Q: What surface does this nanobody cover on its target, a NIPSNAP protein from Bradyrhizobium?

The target sequence is: MPAVVMQFVSHPRPGSDLATVLQLAKDGAALWRKHGADVSYWSVIGGEVGNYAFVARFDSVEAYGRTLASLGADPAFVEFQAKRLKAGQSDWVRSNVSIQVDL

The starting nanobody is: QVQLQESGGGLVQPGGSLRLSCAASGFTLSDSTMSWVRQAPGEGREWVSTIFSSSDFTYYADSVEGRFTIARDNVKNTLYLLMDSLKSDDTAVYYCARYGFDSDEPLGGYWGQGTQVTVSS

Computed backbone of the complex, before any changes:
Amino acid sequence: MPAVVMQFVSHPRPGSDLATVLQLAKDGAALWRKHGADVSYWSVIGGEVGNYAFVARFDSVEAYGRTLASLGADPAFVEFQAKRLKAGQSDWVRSNVSIQVDL
Amino acid sequence: QVQLQESGGGLVQPGGSLRLSCAASGFTLSDSTMSWVRQAPGEGREWVSTIFSSSDFTYYADSVEGRFTIARDNVKNTLYLLMDSLKSDDTAVYYCARYGFDSDEPLGGYWGQGTQVTVSS
Repeated sequence: MPAVVMQFVSHPRPGSDLATVLQLAKDGAALWRKHGADVSYWSVIGGEVGNYAFVARFDSVEAYGRTLASLGADPAFVEFQAKRLKAGQSDWVRSNVSIQVDL
Repeated sequence: QVQLQESGGGLVQPGGSLRLSCAASGFTLSDSTMSWVRQAPGEGREWVSTIFSSSDFTYYADSVEGRFTIARDNVKNTLYLLMDSLKSDDTAVYYCARYGFDSDEPLGGYWGQGTQVTVSS
């Protein structure tokens, strides 16, 4: 099965607090890692400068499916989403799910 | 707004077949990666199958590969799970799931309410 990458791109709103933005990203990363995701967080420094990318990588489509099924059933995930939305720190720019193409 | 509604579950004998449906509204199903997951009593949710939007490539858990087929009908905006050679271990509530994220999205995607499949003699 091919590897899968999920990307969640956001942009901090004017007047947002970067420390809060980073703490929410840390909290999200911990939750996704709890369910088996390989998470990294990126600051865009060329092109769409100012965006941040939350990236989850999976070694296979099965690993991707297992993590999403497990995460969707976790009450802590519902709580985290409510917290993130209430904090209002960033605008969601786009989300992508990609599969690996062999070269 | 995104809505998913599963149907087609029921009681079936071992070796039997069922077709599950997931009616989608509020989005174009062919633009999304769609999955089936299941939850047996007292268990966590188990991934079953995924179909990717752009390639229509399909992937299956080892426990169902060769017996189940994920498919979609873009005209009806409906996802299907065709289940053959059913076993007692397939007894579960089956959910369809959509993974896509917009300004009001849950990070884990959208889920239907589920349809019960019971395999018993």

A: It covers a largely helical face and the strands beside it. The nanobody's framework residues V37, R45, W47 and W111 lie along the target's helical stretch from V61 to A73, and CDR2 sits near target V61, I99 and the N-terminus. CDR3 reaches target L68, Q81 and S95, along with an aromatic patch made of F8, W32 and F77. Numbering is sequential along each chain and follows no antibody scheme. All structures and outcomes here are computed rather than measured, with each effect coming from a comparison of how predicted interfaces score.

Q: With the starting nanobody as the reference, meaning the best design so far, what does D102Y do?

A: It ranks worse. D102 in CDR3 only grazes target W92, and with the bulkier, uncharged tyrosine the nanobody cannot be placed reliably, so there are no trustworthy new contacts to explain the drop.

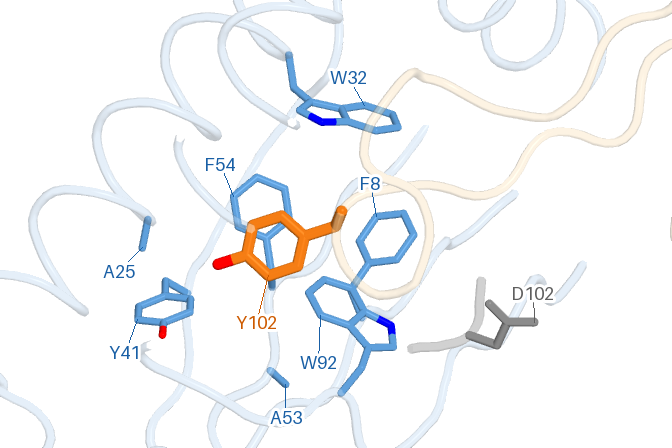
D102Y is laid onto the earlier design's pose near target F8, W32 and W92, with the old side chain gray, the new one orange and target residues blue. In every panel, a dashed line is a polar contact in that particular model; some don't hold up in repeat predictions, and the text doesn't count them.

Q: What about Y99V+F101W+P106N, all in CDR3?

A: This mutant ranks about level, so the reference stays. V99 still meets target L68, while N106 loses the proline's faint contact with target Q81. W101 keeps the backbone hydrogen bond to target S95 and spreads over target M6, F8, L68 and V97, and the nanobody's D104 gains a salt bridge to target R84. The added contacts bring no net advantage.

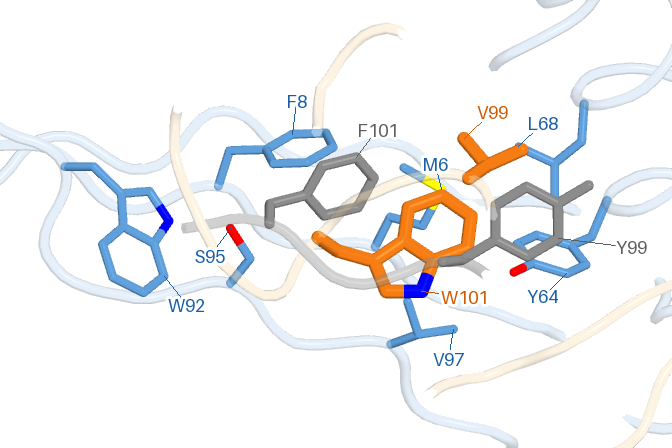
F101W and Y99V are shown with target M6, F8, Y64, L68, S95 and V97.

Q: How does F52Y+F101W+L107Y fare?

A: It comes out far behind in the prediction. In the reference, F52 of CDR2 rests on target V61 and I99, F101 bonds through the backbone to target S95, and L107 of CDR3 sits in the aromatic patch. The mutant has no dependable pose. All three side chains grow, so crowding is plausible, but no single substitution can be blamed.

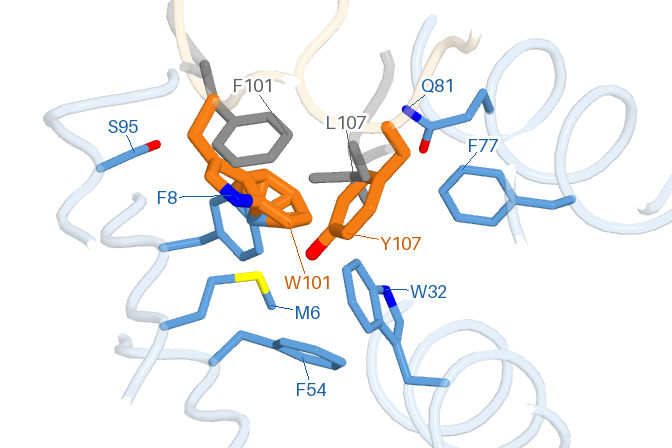
L107Y and F101W appear among target F8, W32, F77, Q81 and S95.

Q: And Y59H, in CDR2?

A: It is expected to hurt. Y59 lies against target M1, P2 and V61. The smaller, more polar histidine may cover that nonpolar surface less well, though the mutant's placement is too uncertain to show this.

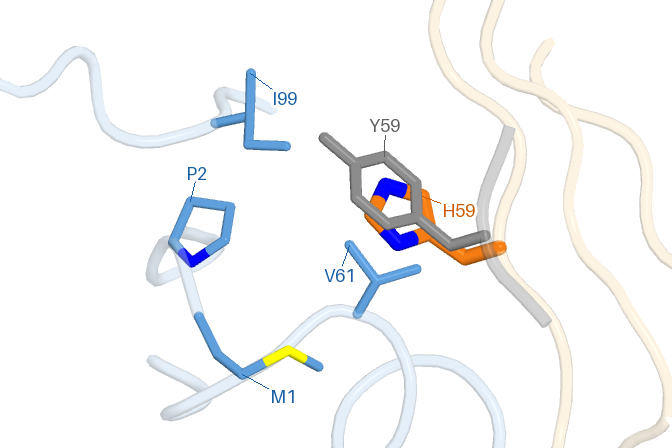
Y59H is shown beside target M1, P2, V61 and I99.

Q: What does Y99V do by itself?

A: The ranking is essentially unchanged, and the substitution is not kept. Valine preserves the tyrosine's contact with target L68 and also meets target Y64, suggesting that this position can manage without an aromatic ring.

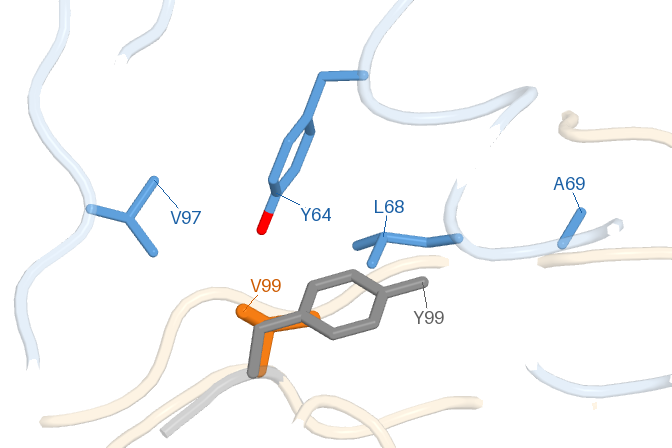
Y99V is drawn with target Y64, L68, A69 and V97.

Q: How does F52K compare?

A: It is inferior by the score. A ring lying on target V61 and I99 gives way to a flexible, charged side chain, and the predicted pose becomes unreliable. Those hydrophobic partners probably offer little to compensate for burying a charge.

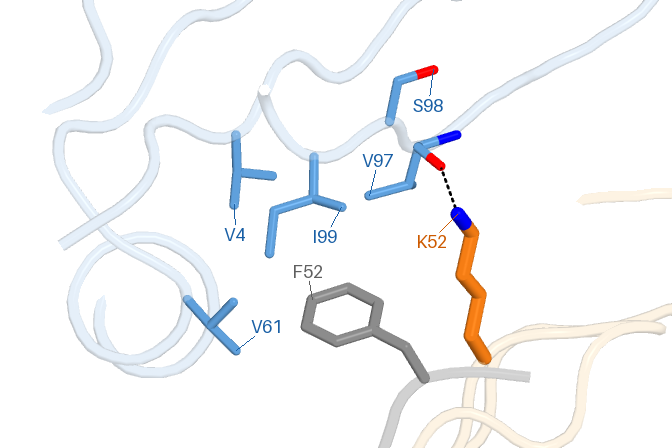
F52K appears near target V61, V97 and I99.

Q: What happens with the charge reversal E105K in CDR3?

A: It makes no clear difference. E105 only skims target Q81 and R84, and lysine finds no lasting partner, so the charge seems to matter little in this design. The contacts of nanobody V37 with target A69 and nanobody Y59 with target M1 disappear at no evident cost.

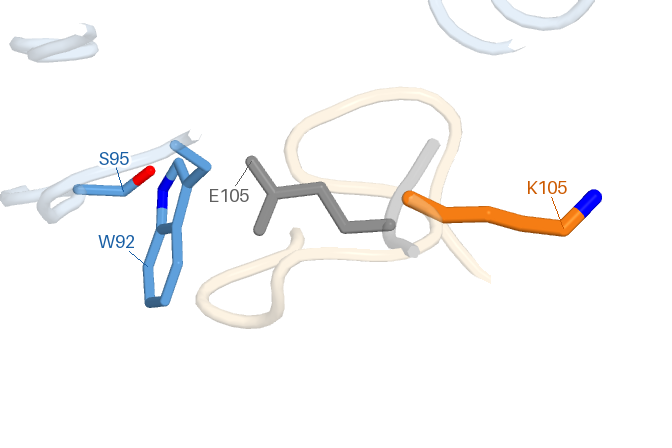
E105K is shown with target W92 and S95.

Q: What about T33E, in CDR1?

A: It ranks far better and becomes the reference. Threonine hardly reaches target Y64, whereas glutamate lies against it and forms a hydrogen bond. The longer side chain probably brings its carboxylate within reach of the tyrosine hydroxyl. CDR3 gains contacts too, with D104 meeting target L85 and W92, and E105 meeting target L85.

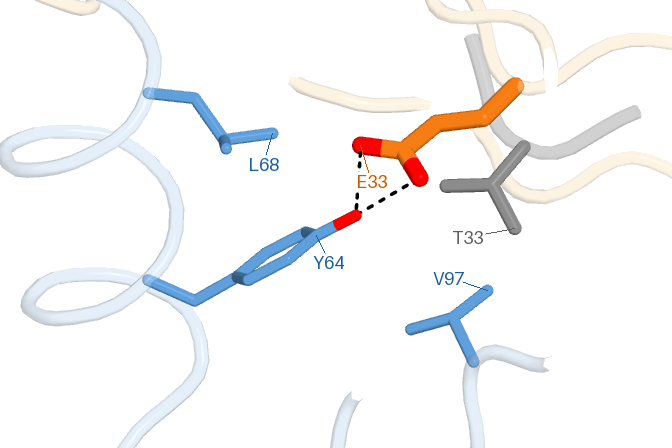
T33E is drawn beside target Y64, L68 and V97.

Q: With E33 in place, what does Y59H do?

A: The mutant is expected to be a much weaker binder. Histidine keeps target V61 but loses M1 and P2. In CDR3, S103 and D104 lose backbone hydrogen bonds to target W92 and R84 respectively, although F101 gains one to target S95. Histidine falls behind in both backgrounds, which suggests that the tyrosine's reach toward the target's N-terminus matters.

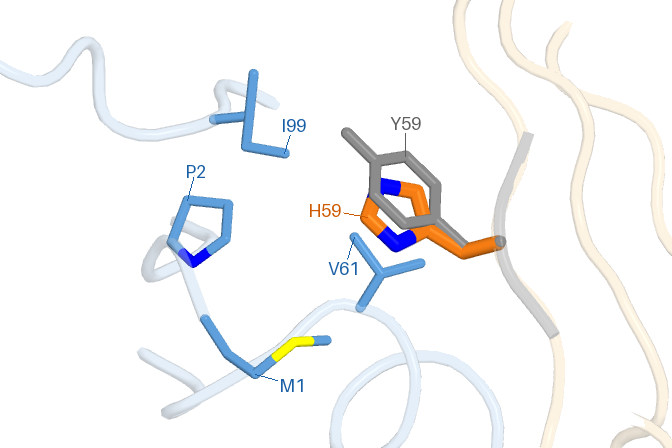
Y59H appears with target M1, P2, V61 and I99.

Q: And L107I?

A: It ranks worse. L107 nestles among target W32, L68, L71 and F77, while isoleucine holds no consistent contact, and the nanobody's E105 also loses target L85. The two side chains are equal in size and similarly hydrophobic, so the likely issue is shape: isoleucine branches closer to the backbone.

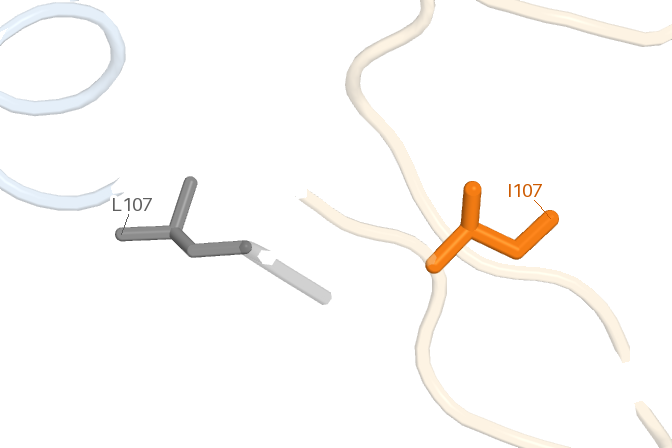
L107I is shown with the old binder laid onto the new pose and no target residue close enough to draw.

Q: How does Y99F+D104P+G108Q, in CDR3, turn out?

A: It comes out ahead in the prediction, and all three substitutions carry forward. F99 keeps target L68 and adds A69, and Q108 reaches target V78 where glycine had no stable partner. P104 gives up the salt bridge to target R84 and the contact with L85, but retains the backbone hydrogen bond to R84 and the contact with W92. Elsewhere, the nanobody's F101 gains a backbone bond to target S95, while its S103 loses one to target W92. Proline may stiffen the loop usefully, but the credit belongs to the group.

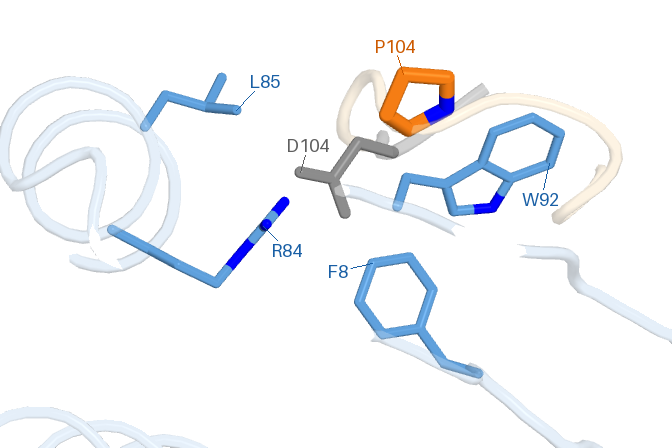
D104P is drawn with target F8, R84, L85 and W92.

Q: What about S55G+F57L+G100A+P106G, spanning CDR2 and CDR3?

A: This mutant is superior by the score and takes over as the reference. Positions 55 and 100 have no persistent target contact before or after, and L57 just brushes target I99. G106 trades the proline's packing against target Q81 and L85 for glancing contact with Q81 and R84. Meanwhile, the nanobody's E105 gains a backbone hydrogen bond to target R84, and its Y59 shifts from target I99 to M1 and P2. The substituted residues' own contacts do not explain the gain, which may come from altered loop shape.

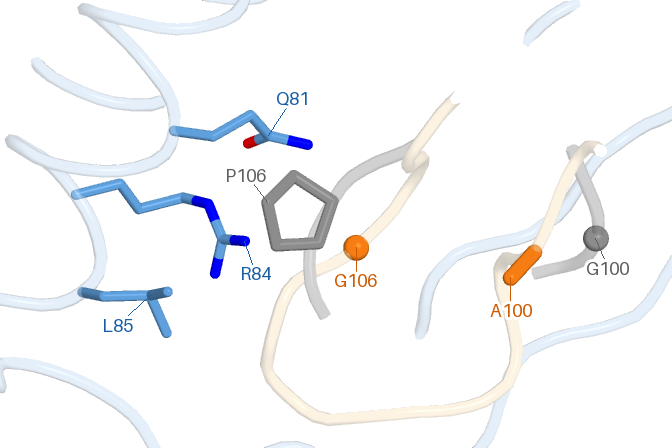
P106G and G100A appear with target Q81, R84 and L85.

Q: Does S103T, in CDR3, change anything?

A: It ties with the reference, more or less, and is set aside. Serine and threonine both make only marginal contact with target W92, so the extra methyl group appears to find nothing useful.

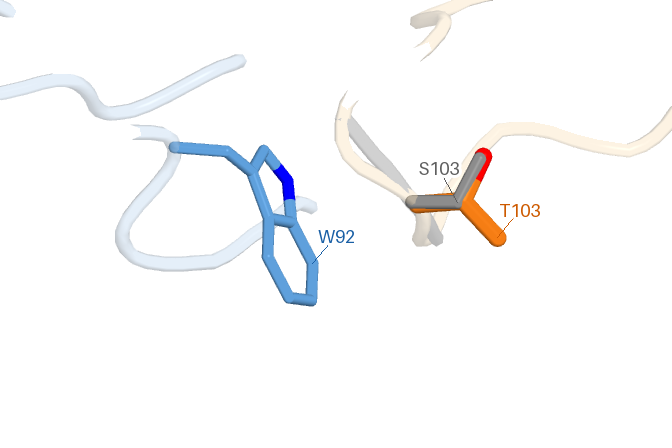
S103T is shown beside target W92.

Q: And S103R?

A: Again the ranking hardly moves. Even a long, charged arginine only grazes target W92, as serine does. The position looks tolerant, and S103 stays.

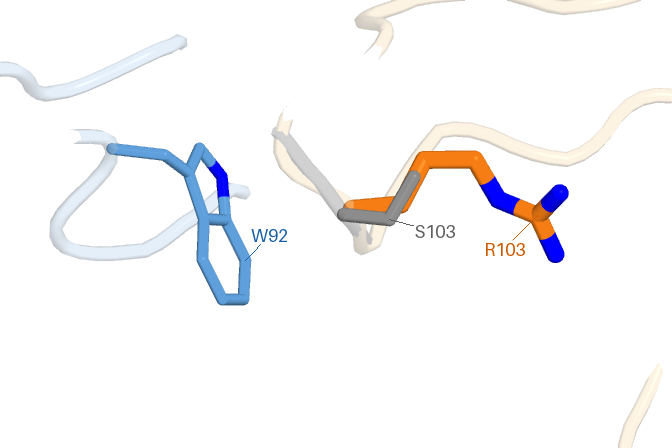
S103R is drawn next to target W92.

Q: What does E33M+F101V+D102K+E105S do?

A: It ranks far worse. M33 touches target Y64 and V97 but lacks the glutamate's hydrogen bond to Y64. V101 keeps target F8, S95 and V97 while losing M6 and N96. S105 preserves the backbone bonds to target Q81 and R84 but loses L85. K102 leans on target W92 more than the aspartate did, while the nanobody's P104 loses that contact. The missing bond at position 33 is a reasonable suspect, given T33E, but this mutant does not isolate it.

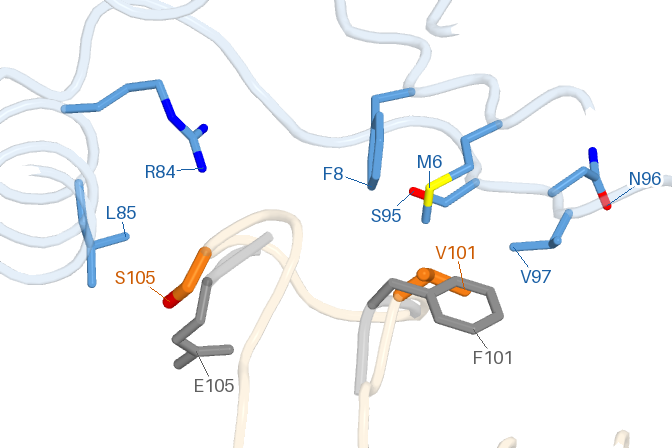
F101V and E105S appear among target M6, F8, R84, L85, S95 and V97.

Q: How about F101E alone?

A: The prediction puts it behind the reference. Glutamate keeps the backbone bond to target S95 and most of the ring's partners, losing N96, while the nanobody's Y59 moves from target M1 and P2 to I99. A carboxylate is probably a poor match for the nonpolar target residues M6, F8 and V97, even though it touches them.

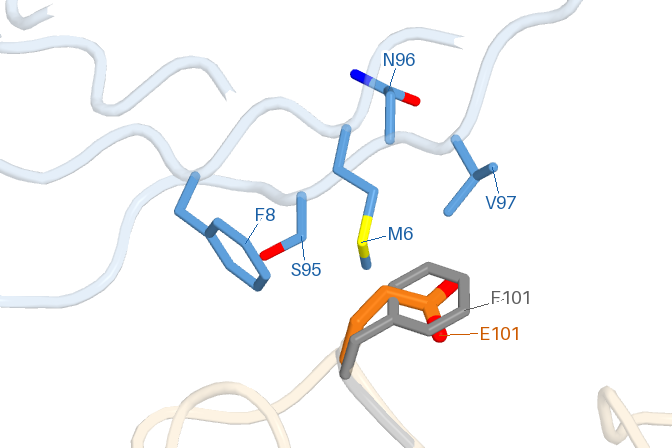
F101E is shown with target M6, F8, S95, N96 and V97.

Q: What is the effect of F52L?

A: A weaker binder is expected. In the reference, F52 presses against target V61 and Y64, whereas leucine manages only a slight touch on target I99. Together with F52K, this suggests that the site needs the ring's size and flat shape as well as its hydrophobicity.

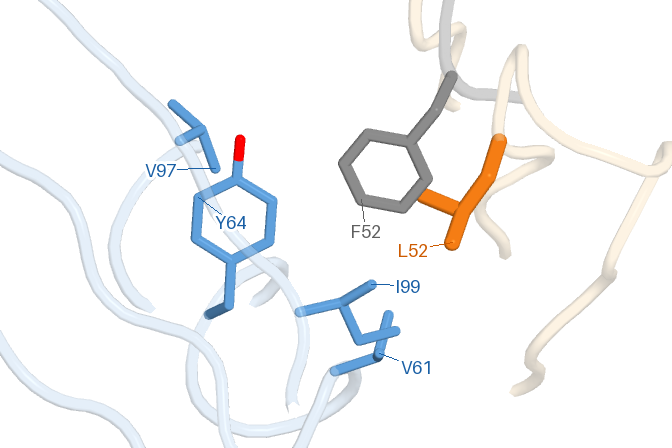
F52L is drawn near target V61, Y64, V97 and I99.

Q: And G109A, in CDR3?

A: It is expected to help, and it is kept. Glycine has no regular contact here, but alanine settles against target G72. Since that target residue has no side chain, the added methyl group plausibly fills a shallow space over the helix backbone.

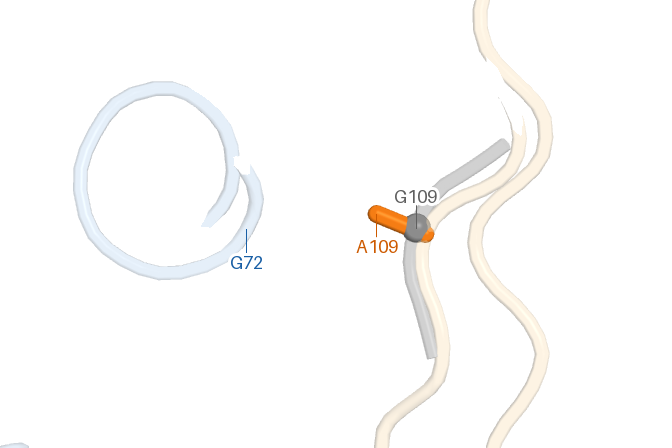
G109A appears beside target G72.

Q: Which design is best overall?

A: The reference that now includes G109A ranks far better than the start, and its interface is predicted with confidence. It carries T33E+S55G+F57L+Y99F+G100A+D104P+P106G+G108Q+G109A. Whether it really binds is unknown.

Its sequence is: QVQLQESGGGLVQPGGSLRLSCAASGFTLSDSEMSWVRQAPGEGREWVSTIFSSGDLTYYADSVEGRFTIARDNVKNTLYLLMDSLKSDDTAVYYCARFAFDSPEGLQAYWGQGTQVTVSS

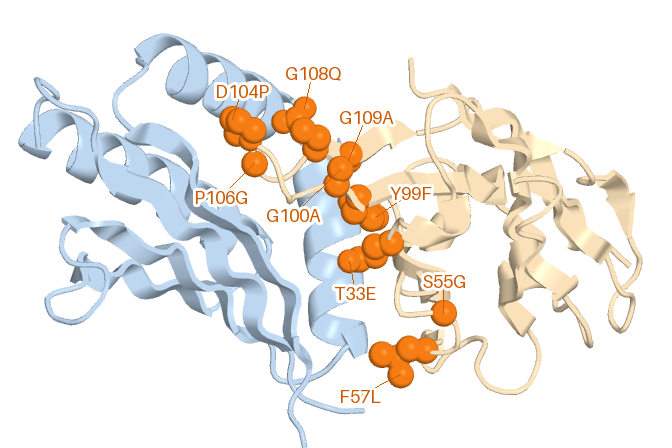
The whole final complex is shown with the target pale blue, the binder pale orange and the side chains that differ from the start as orange spheres.

Q: What does this target want from a binder?

A: The predictions favor a largely hydrophobic interface with a well-placed polar partner for target Y64, supplied by glutamate at nanobody position 33. They favor phenylalanine at 52 against target V61 and Y64, tyrosine at 59 over the target's N-terminus, and a large aromatic at 101 across target M6, F8 and V97. Leucine at 107 suits target W32, L68 and F77, and alanine at 109 suits target G72, while framework residues V37, W47 and W111 cover the helix. The nanobody's P104 and E105 add backbone hydrogen bonds around target Q81 and R84, although the proline is favored only as part of a group.

There is latitude at nanobody position 103, and among the hydrophobic side chains tried at 99. The substitutions to avoid, by these predictions, are lysine or leucine at 52, histidine at 59, glutamate at 101, tyrosine at 102 and isoleucine at 107.